Student: The target is a nuclease from Alphaproteobacteria, possibly just one domain of it: MPAYLQNGSRFTGPVSYVGDGDSLCVALGASTDRWVEVRLEDFYAPELHAPGGAQAKAALERIASGKTISCIADHQSHDRVVARCALGGRSVGDMMRAAGISEGGNGR

The starting nanobody, numbered sequentially, is: QVQLVESGGALVQPGGSLRLSCAASGFIFSAFRKRWYRQAPGKEREWVAGMQPNGLIISYEDSVKGRFTISRDDARNTVYLQMNSLKPEDTAVYYCNVRGPDEYWGQGTQVTVSS

Here is the predicted structure of the unmutated complex.
């Protein structure tokens, strides 16, 4: 794992896509060589194809897609970086809960 | 039309090697995470290896670390799994998977490790 993505590291970039209600990609540069998929540490969305999953994905898209997000890496889980991310100092997980999205994941 | 096509599965002896390939078409391959899964008879499908779009964040299931290597060739829209020091417990159908804005699966290729 690159040093800039290790535990405690801060990284910042625009959100290039949302995978589901607790996964998004942070573009650390224009080339896809610089893109990093993040699993949100502090929010557990329903799986994309389970009840509520599409709604959770759409909510995260509305909150974060195309915006510049700041994340602090916690650890790597499989092929994703688990991180807590914020917009304007507010946790993205908190924004999802404030938007009324129920948590339904099993903690990955 | 999205397609993922795996190839390279075979019958091999313990200690042998195989390279699996997964050729992709119909989507922006470089933007997706590339993953390999496998499913042995009577077991649930399990994650084996994964690679982020940046190609720098790679991880493996513990039982294959040091023996399997995931790699990619974005110019050819292909992801590979090099499997060395194969064991009978590696016997499974191996599936290519990509995940990004969407998720796509291949049909699988059979790997059998038997003396």

Tutor: All structures and binding effects here are inferred by computation, not observed in experiments.

Student: What happens with G50N and R99Y?

Tutor: This variant is expected to hurt. In the binder, G50 of CDR2 only grazes the target's D79, while R99 of CDR3 forms a salt bridge with its D20. Tyrosine cannot keep that charge pairing, a plausible cost, but the variant has no reliable placement and either mutation could be responsible.

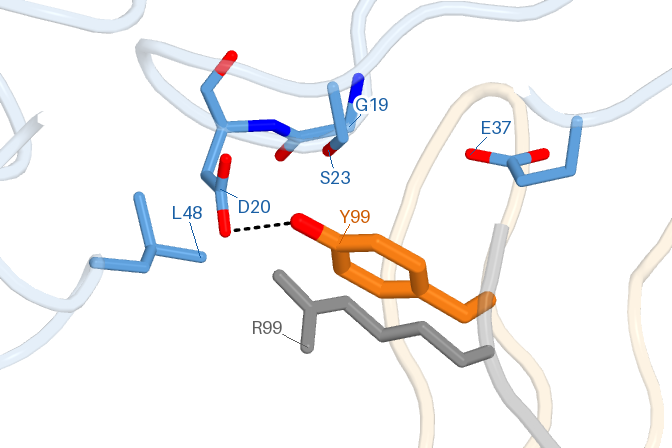
R99Y near the target's G19, D20 and E37, with the old side chain gray, the new one orange and target residues blue. Throughout, dashed lines are the polar contacts of just the one model drawn; only those that persist from model to model count as bonds in the text.

Student: And N54R with I57T, both in CDR2?

Tutor: The pair is predicted to be deleterious. N54 rests against the target's D33, and I57 against its L5 and Q76. Arginine might seem suited to an aspartate, but no trustworthy complex emerges. The smaller, polar threonine may give up useful hydrophobic contact.

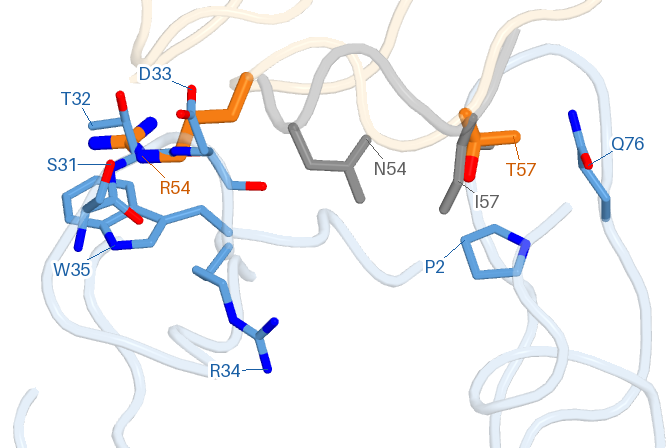
N54R and I57T overlaid on the parent's pose, near the target's P2, D33 and Q76.

Student: What about S30R, R33L and L56I?

Tutor: Together they are predicted to be advantageous, and become part of the parent sequence. In CDR1, R30 loses serine's hydrogen bond to the target's T32, though the binder's A31 now touches that residue. L33 still lies against the target's E37, D79 and R80, giving up arginine's salt bridges to the acids but also its repulsion with R80. I56, in CDR2, keeps the contact with the target's P2. These trades don't clearly explain the gain.

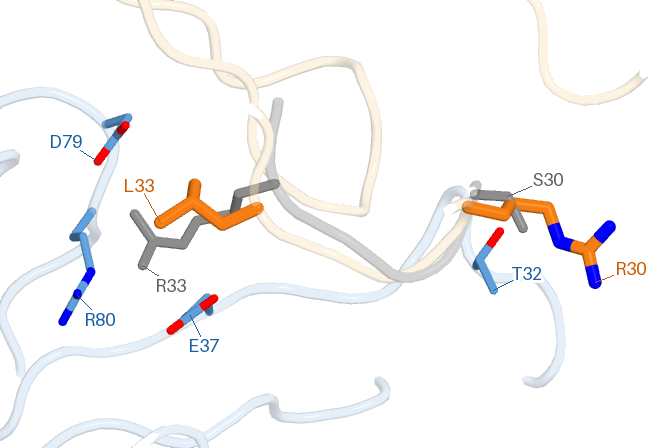
R33L and S30R beside the target's T32, E37, D79 and R80.

Student: How do S59A and P101A fare?

Tutor: They are expected to help, so both are carried forward. In CDR2, A59 gives up a hydrogen bond to the backbone of the target's H78 but nestles against both H78 and D79 in that loop. In CDR3, A101 loses proline's contact with the target's Y17 while keeping a backbone hydrogen bond to its helical K57. Smaller side chains may fit better, though the credit is shared.

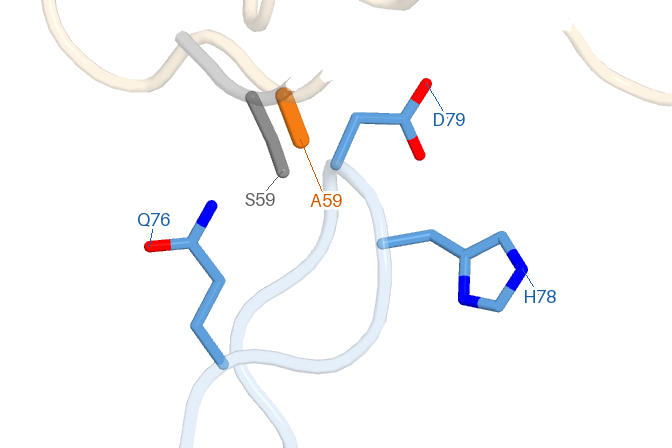
S59A beside the target's Q76, H78 and D79.

Student: Suppose we combine F32S, R35H and G100M.

Tutor: That is predicted to destabilize the complex greatly, leaving no dependable pose. The binder's F32 and G100 only skim the target strand around Y17, while its R35 pairs with the target's D79, close to the like-charged R80. Histidine would probably weaken that salt bridge, and methionine adds bulk where there was no side chain.

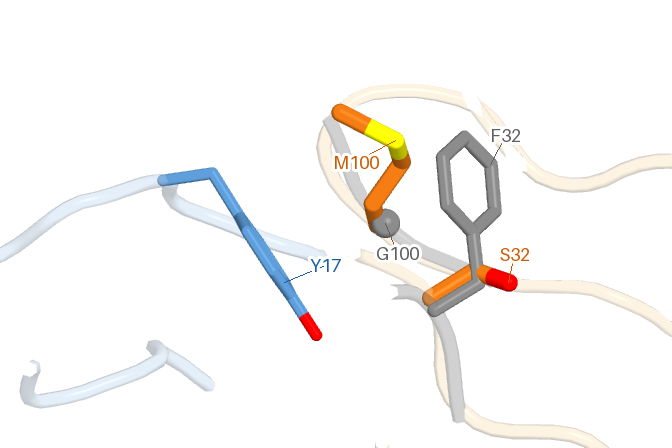
G100M and F32S overlaid on the parent's pose, near the target's Y17.

Student: What does E103S do alone?

Tutor: It is predicted to be highly damaging, and the binder's position becomes uncertain. This CDR3 glutamate only brushes the target's H49, so its contacts don't explain the result.

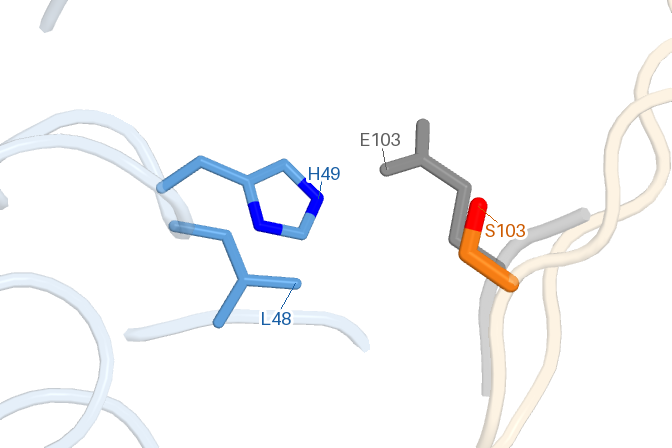
E103S near the target's L48 and H49.

Student: And A59L?

Tutor: Expect it to hurt badly. Alanine sits against the target's H78 and D79, and with leucine no convincing arrangement appears. There is probably too little room beside that loop for a branched side chain.

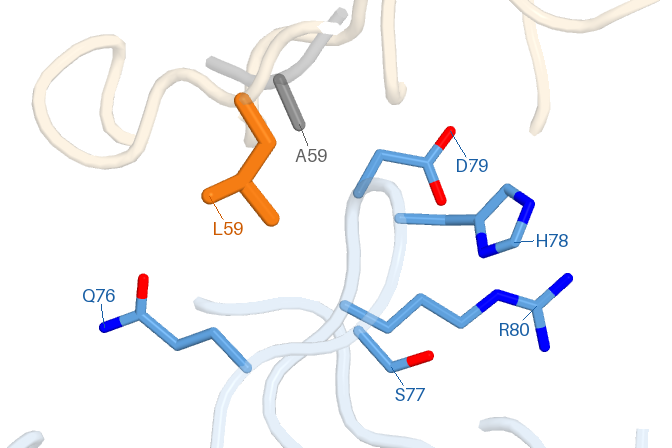
A59L beside the target's Q76, H78, D79 and R80.

Student: What about reversing a mutation with I56L?

Tutor: The reversal is predicted to be strongly deleterious, with no reliable pose. Both residues have touched the target's P2, leucine in the starting design, so contacts offer little explanation. Isoleucine's branching near the backbone may suit CDR2 in this parent sequence.

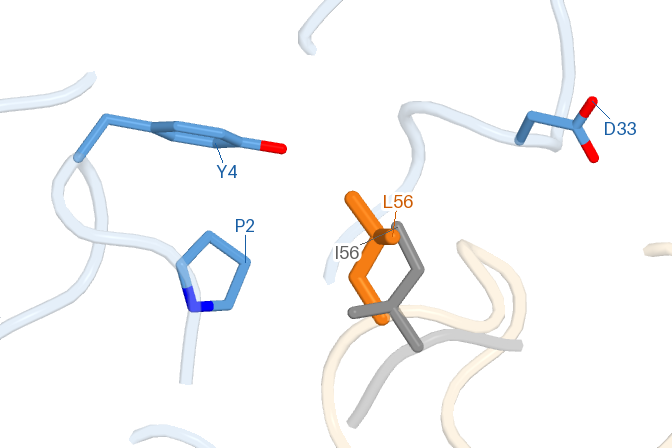
I56L near the target's P2, Y4 and D33.

Student: How about A31V and L33R in CDR1?

Tutor: The prediction is that they sharply destabilize the complex. A31 lies against the target's T32 and W35, its backbone hydrogen-bonded to Y17, while L33 contacts the target's D79 and R80. Both replacements are larger and might crowd this surface, but without a credible pose I can't separate them.

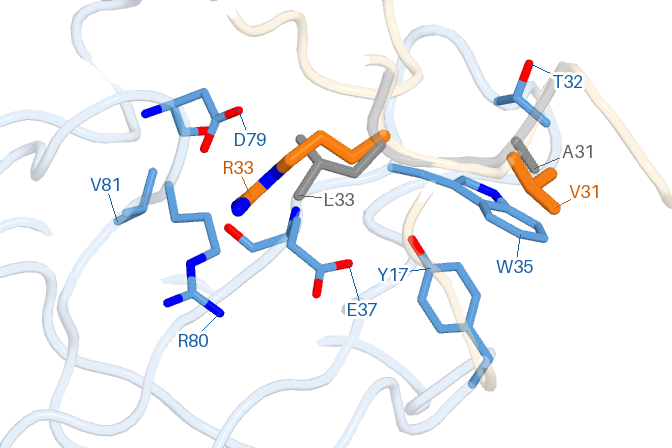
L33R and A31V overlaid on the parent's pose, near the target's Y17, T32, W35 and D79.

Student: What comes of R30S with P53L?

Tutor: This variant is predicted to be beneficial and becomes the parent sequence. S30 regains its hydrogen bond to the target's T32. In CDR2, L53 takes over proline's contact with the target's W35, an aromatic surface that should suit leucine. The binder's A101 also reaches the target's Y17, although A31 loosens its contacts and N54 loses a backbone hydrogen bond to the target's W35. Either mutation could drive the gain.

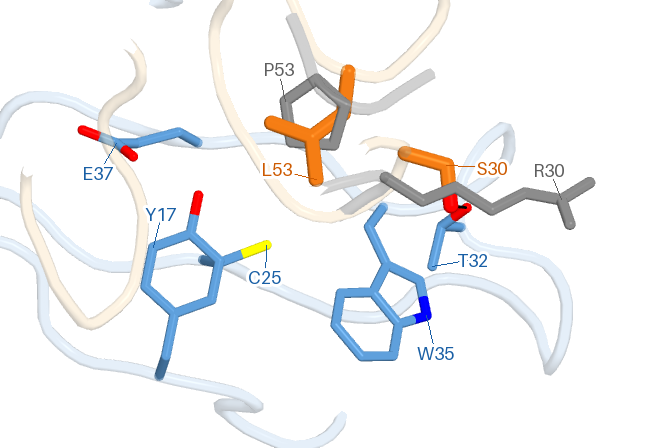
P53L and R30S near the target's Y17, T32 and W35.

Student: What do A31V and L33R do in this new parent sequence?

Tutor: Again they are expected to hurt severely, and the placement is unreliable. A31 now only grazes the target's Y17, T32 and W35, and L33 meets its E37 and R80. The looser contact around alanine doesn't rescue the pair.

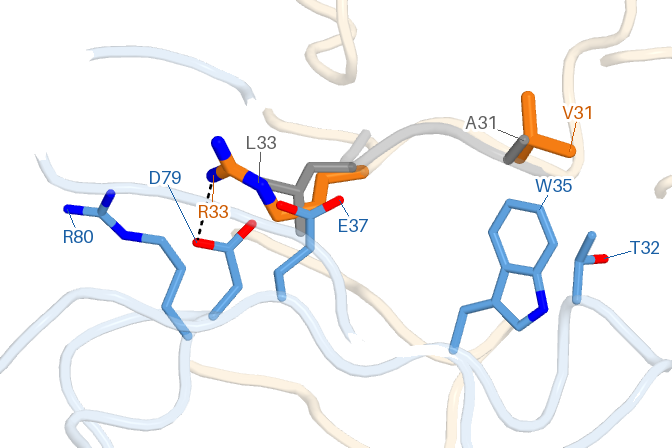
L33R and A31V near the target's T32, W35, E37, D79 and R80.

Student: And L33E with L53R?

Tutor: They are predicted to be very damaging, with no well-defined complex. Glutamate would bring negative charge toward the target's E37 and D79, perhaps outweighing any attraction to R80. Arginine would replace leucine's hydrophobic contact on the target's W35 with a charged group.

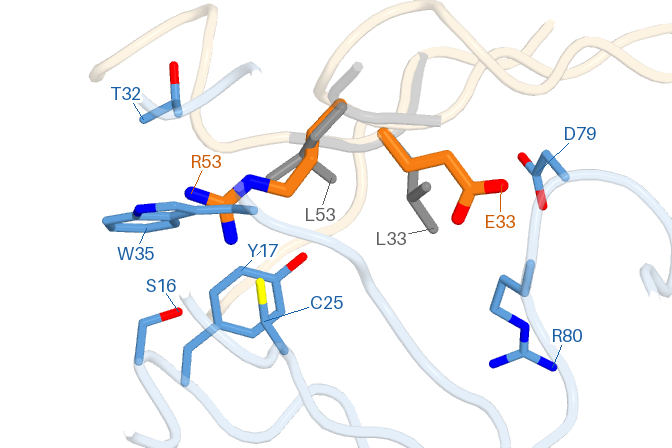
L53R and L33E overlaid on the parent's pose, near the target's Y17, W35, D79 and R80.

Student: What about L33Q, M51Y and L53I?

Tutor: The trio is predicted to be markedly deleterious. Q33 touches the target's E37 and hydrogen-bonds to D79, but leaves R80. Y51 in CDR2, like methionine, hardly reaches D79. I53 extends from the target's W35 to its Y17 and T32. The binder's N54 gains a hydrogen bond to the W35 backbone, while S30 loses its own to T32. The contacts don't account for so large a drop, and extra ones need not mean a better design.

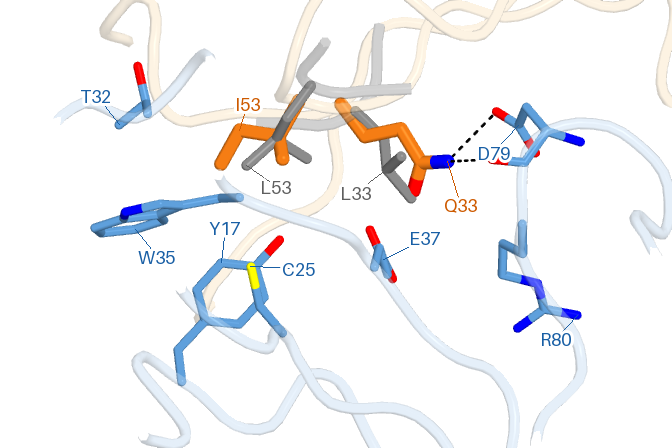
L53I and L33Q near the target's Y17, T32, W35, E37 and D79.

Student: How does A59S fare?

Tutor: It is predicted to destabilize the complex substantially. Alanine rests on the target's H78, and serine yields no dependable pose, although it hydrogen-bonded there in the starting design. Taken with A59L, this suggests the position now prefers something both small and nonpolar.

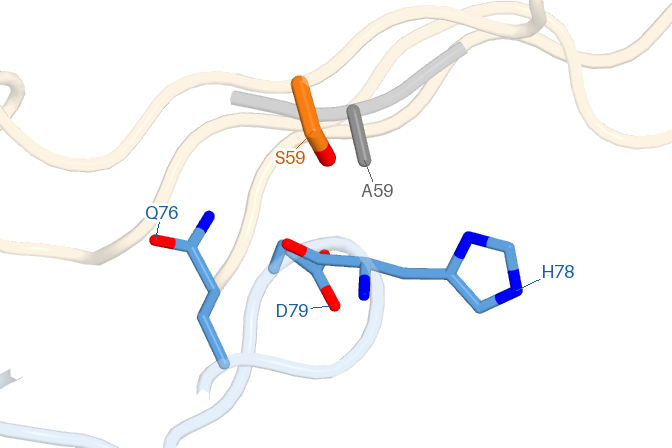
A59S beside the target's Q76, H78 and D79.

Student: Suppose we make L53Y, G100D and A101P.

Tutor: That combination is expected to hurt greatly, leaving the arrangement unresolved. Tyrosine may be too bulky against the target's W35. Aspartate adds a charge where glycine skims the target's Y17 to G19 and acidic E37. Proline stiffens CDR3 where alanine meets the target's Y17 and K57. Any of these could contribute.

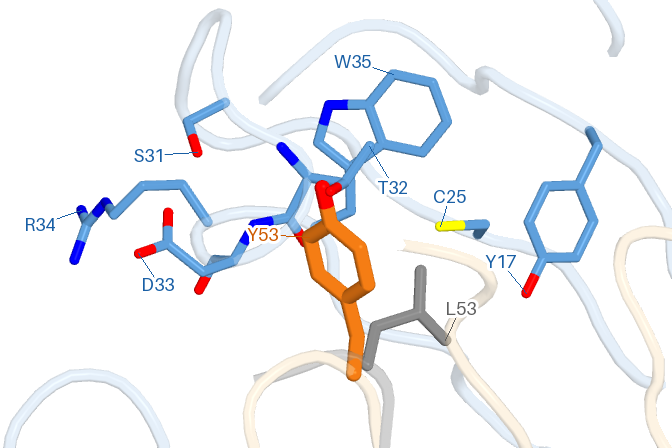
L53Y overlaid on the parent's pose, near the target's Y17, T32 and W35.

Student: And L33R by itself?

Tutor: Alone it is predicted to be advantageous, and it joins the parent sequence. Leucine touched the target's E37 and R80, whereas arginine also reaches D79 and forms salt bridges with both acids. That apparently outweighs the nearby positive R80 and the loss of the binder's R35 salt bridge to D79. The binder's R35 and R99 also no longer sit close to R80. Since the same parent fared much worse when A31V accompanied L33R, valine is the likely culprit there.

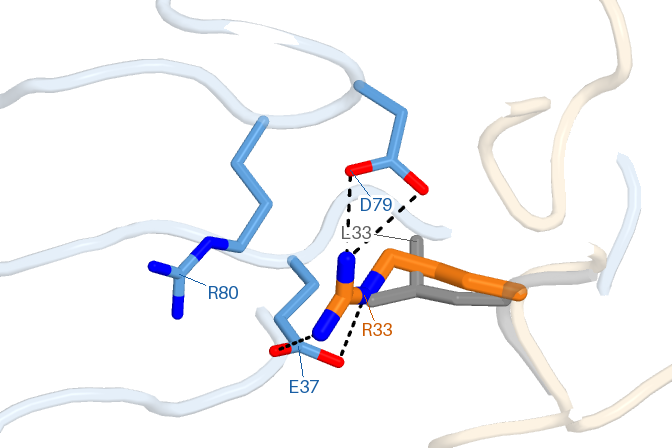
L33R beside the target's E37, D79 and R80.

Student: What happens with R33F, R35T and A101T?

Tutor: These are predicted to be severely damaging, and no credible pose remains. Phenylalanine cannot form the salt bridges to the target's E37 and D79, a likely cost. The binder's R35 now only grazes D79, while threonine at 101 adds a branch beside the target's Y17 and K57. Their separate effects are unknown.

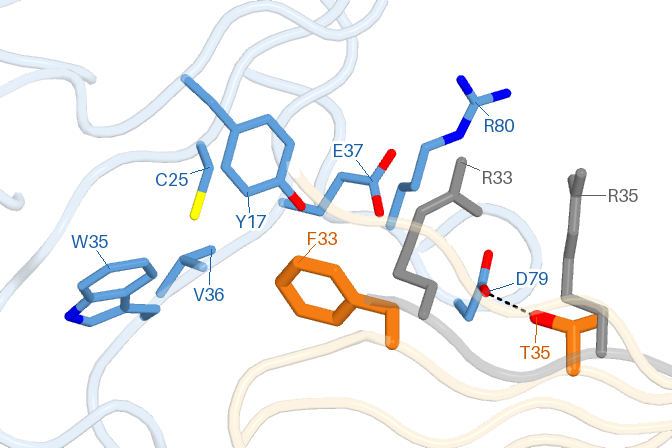
R33F and R35T near the target's W35, E37, D79 and R80.

Student: And S30Y with A101V?

Tutor: A strongly deleterious effect is predicted, with the binder's placement in doubt. Tyrosine probably can't reproduce serine's short-reach hydrogen bond to the target's T32, and valine may crowd the spot where alanine meets the target's Y17 and K57.

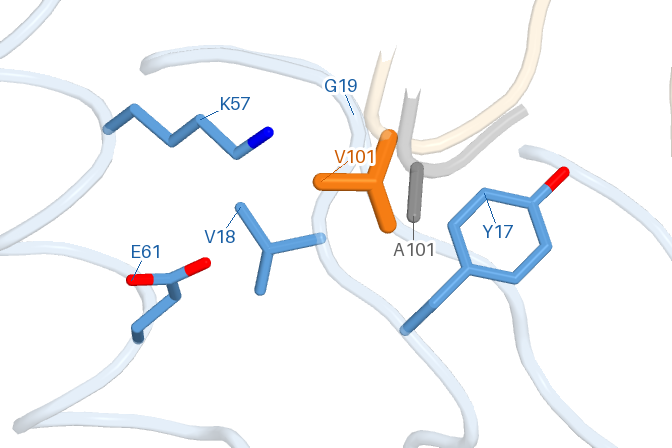
A101V overlaid on the parent's pose, near the target's Y17, G19 and K57.

Student: Which design is best overall?

Tutor: The variant made by L33R alone. It has a confidently modelled interface and is predicted to be far better than the start, from which it differs by P53L, L56I, S59A and P101A: QVQLVESGGALVQPGGSLRLSCAASGFIFSAFRKRWYRQAPGKEREWVAGMQLNGIIIAYEDSVKGRFTISRDDARNTVYLQMNSLKPEDTAVYYCNVRGADEYWGQGTQVTVSS

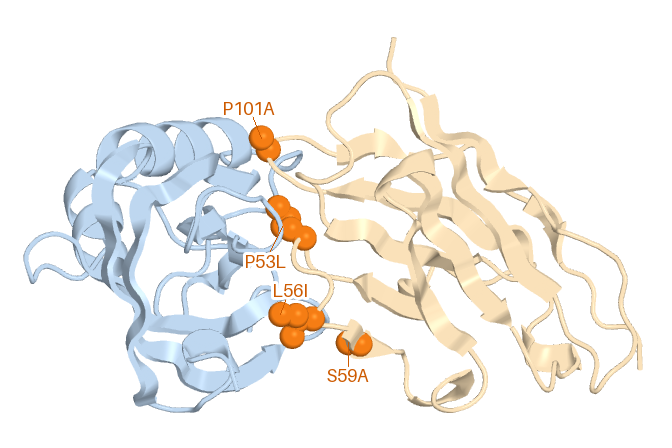
The whole final complex, with the target pale blue, the binder pale orange and side chains that differ from the start as orange spheres.

Student: So what does this target want from a binder?

Tutor: The predictions favor positive charge facing its acids: the binder's R33 at E37 and D79, R99 at D20, and framework R72 at D33. They favor hydrophobic CDR2 side chains, with L53 on the target's Y17 and W35 and I57 on its Y4 and L5, plus framework W47 against its H78. The binder's S30, Q52 and N54 supply hydrogen bonds to the target's T32, the backbone of E37 and D79, and Y4, respectively.

Small residues are favored at binder positions 31, 59 and 101, and I56 and E103 are worth keeping although their contacts don't say why. The predictions argue against bulk or a hydroxyl at 59, valine at 31 and, less certainly because other mutations came along, acidic residues near the target's E37 and branched ones at binder position 101.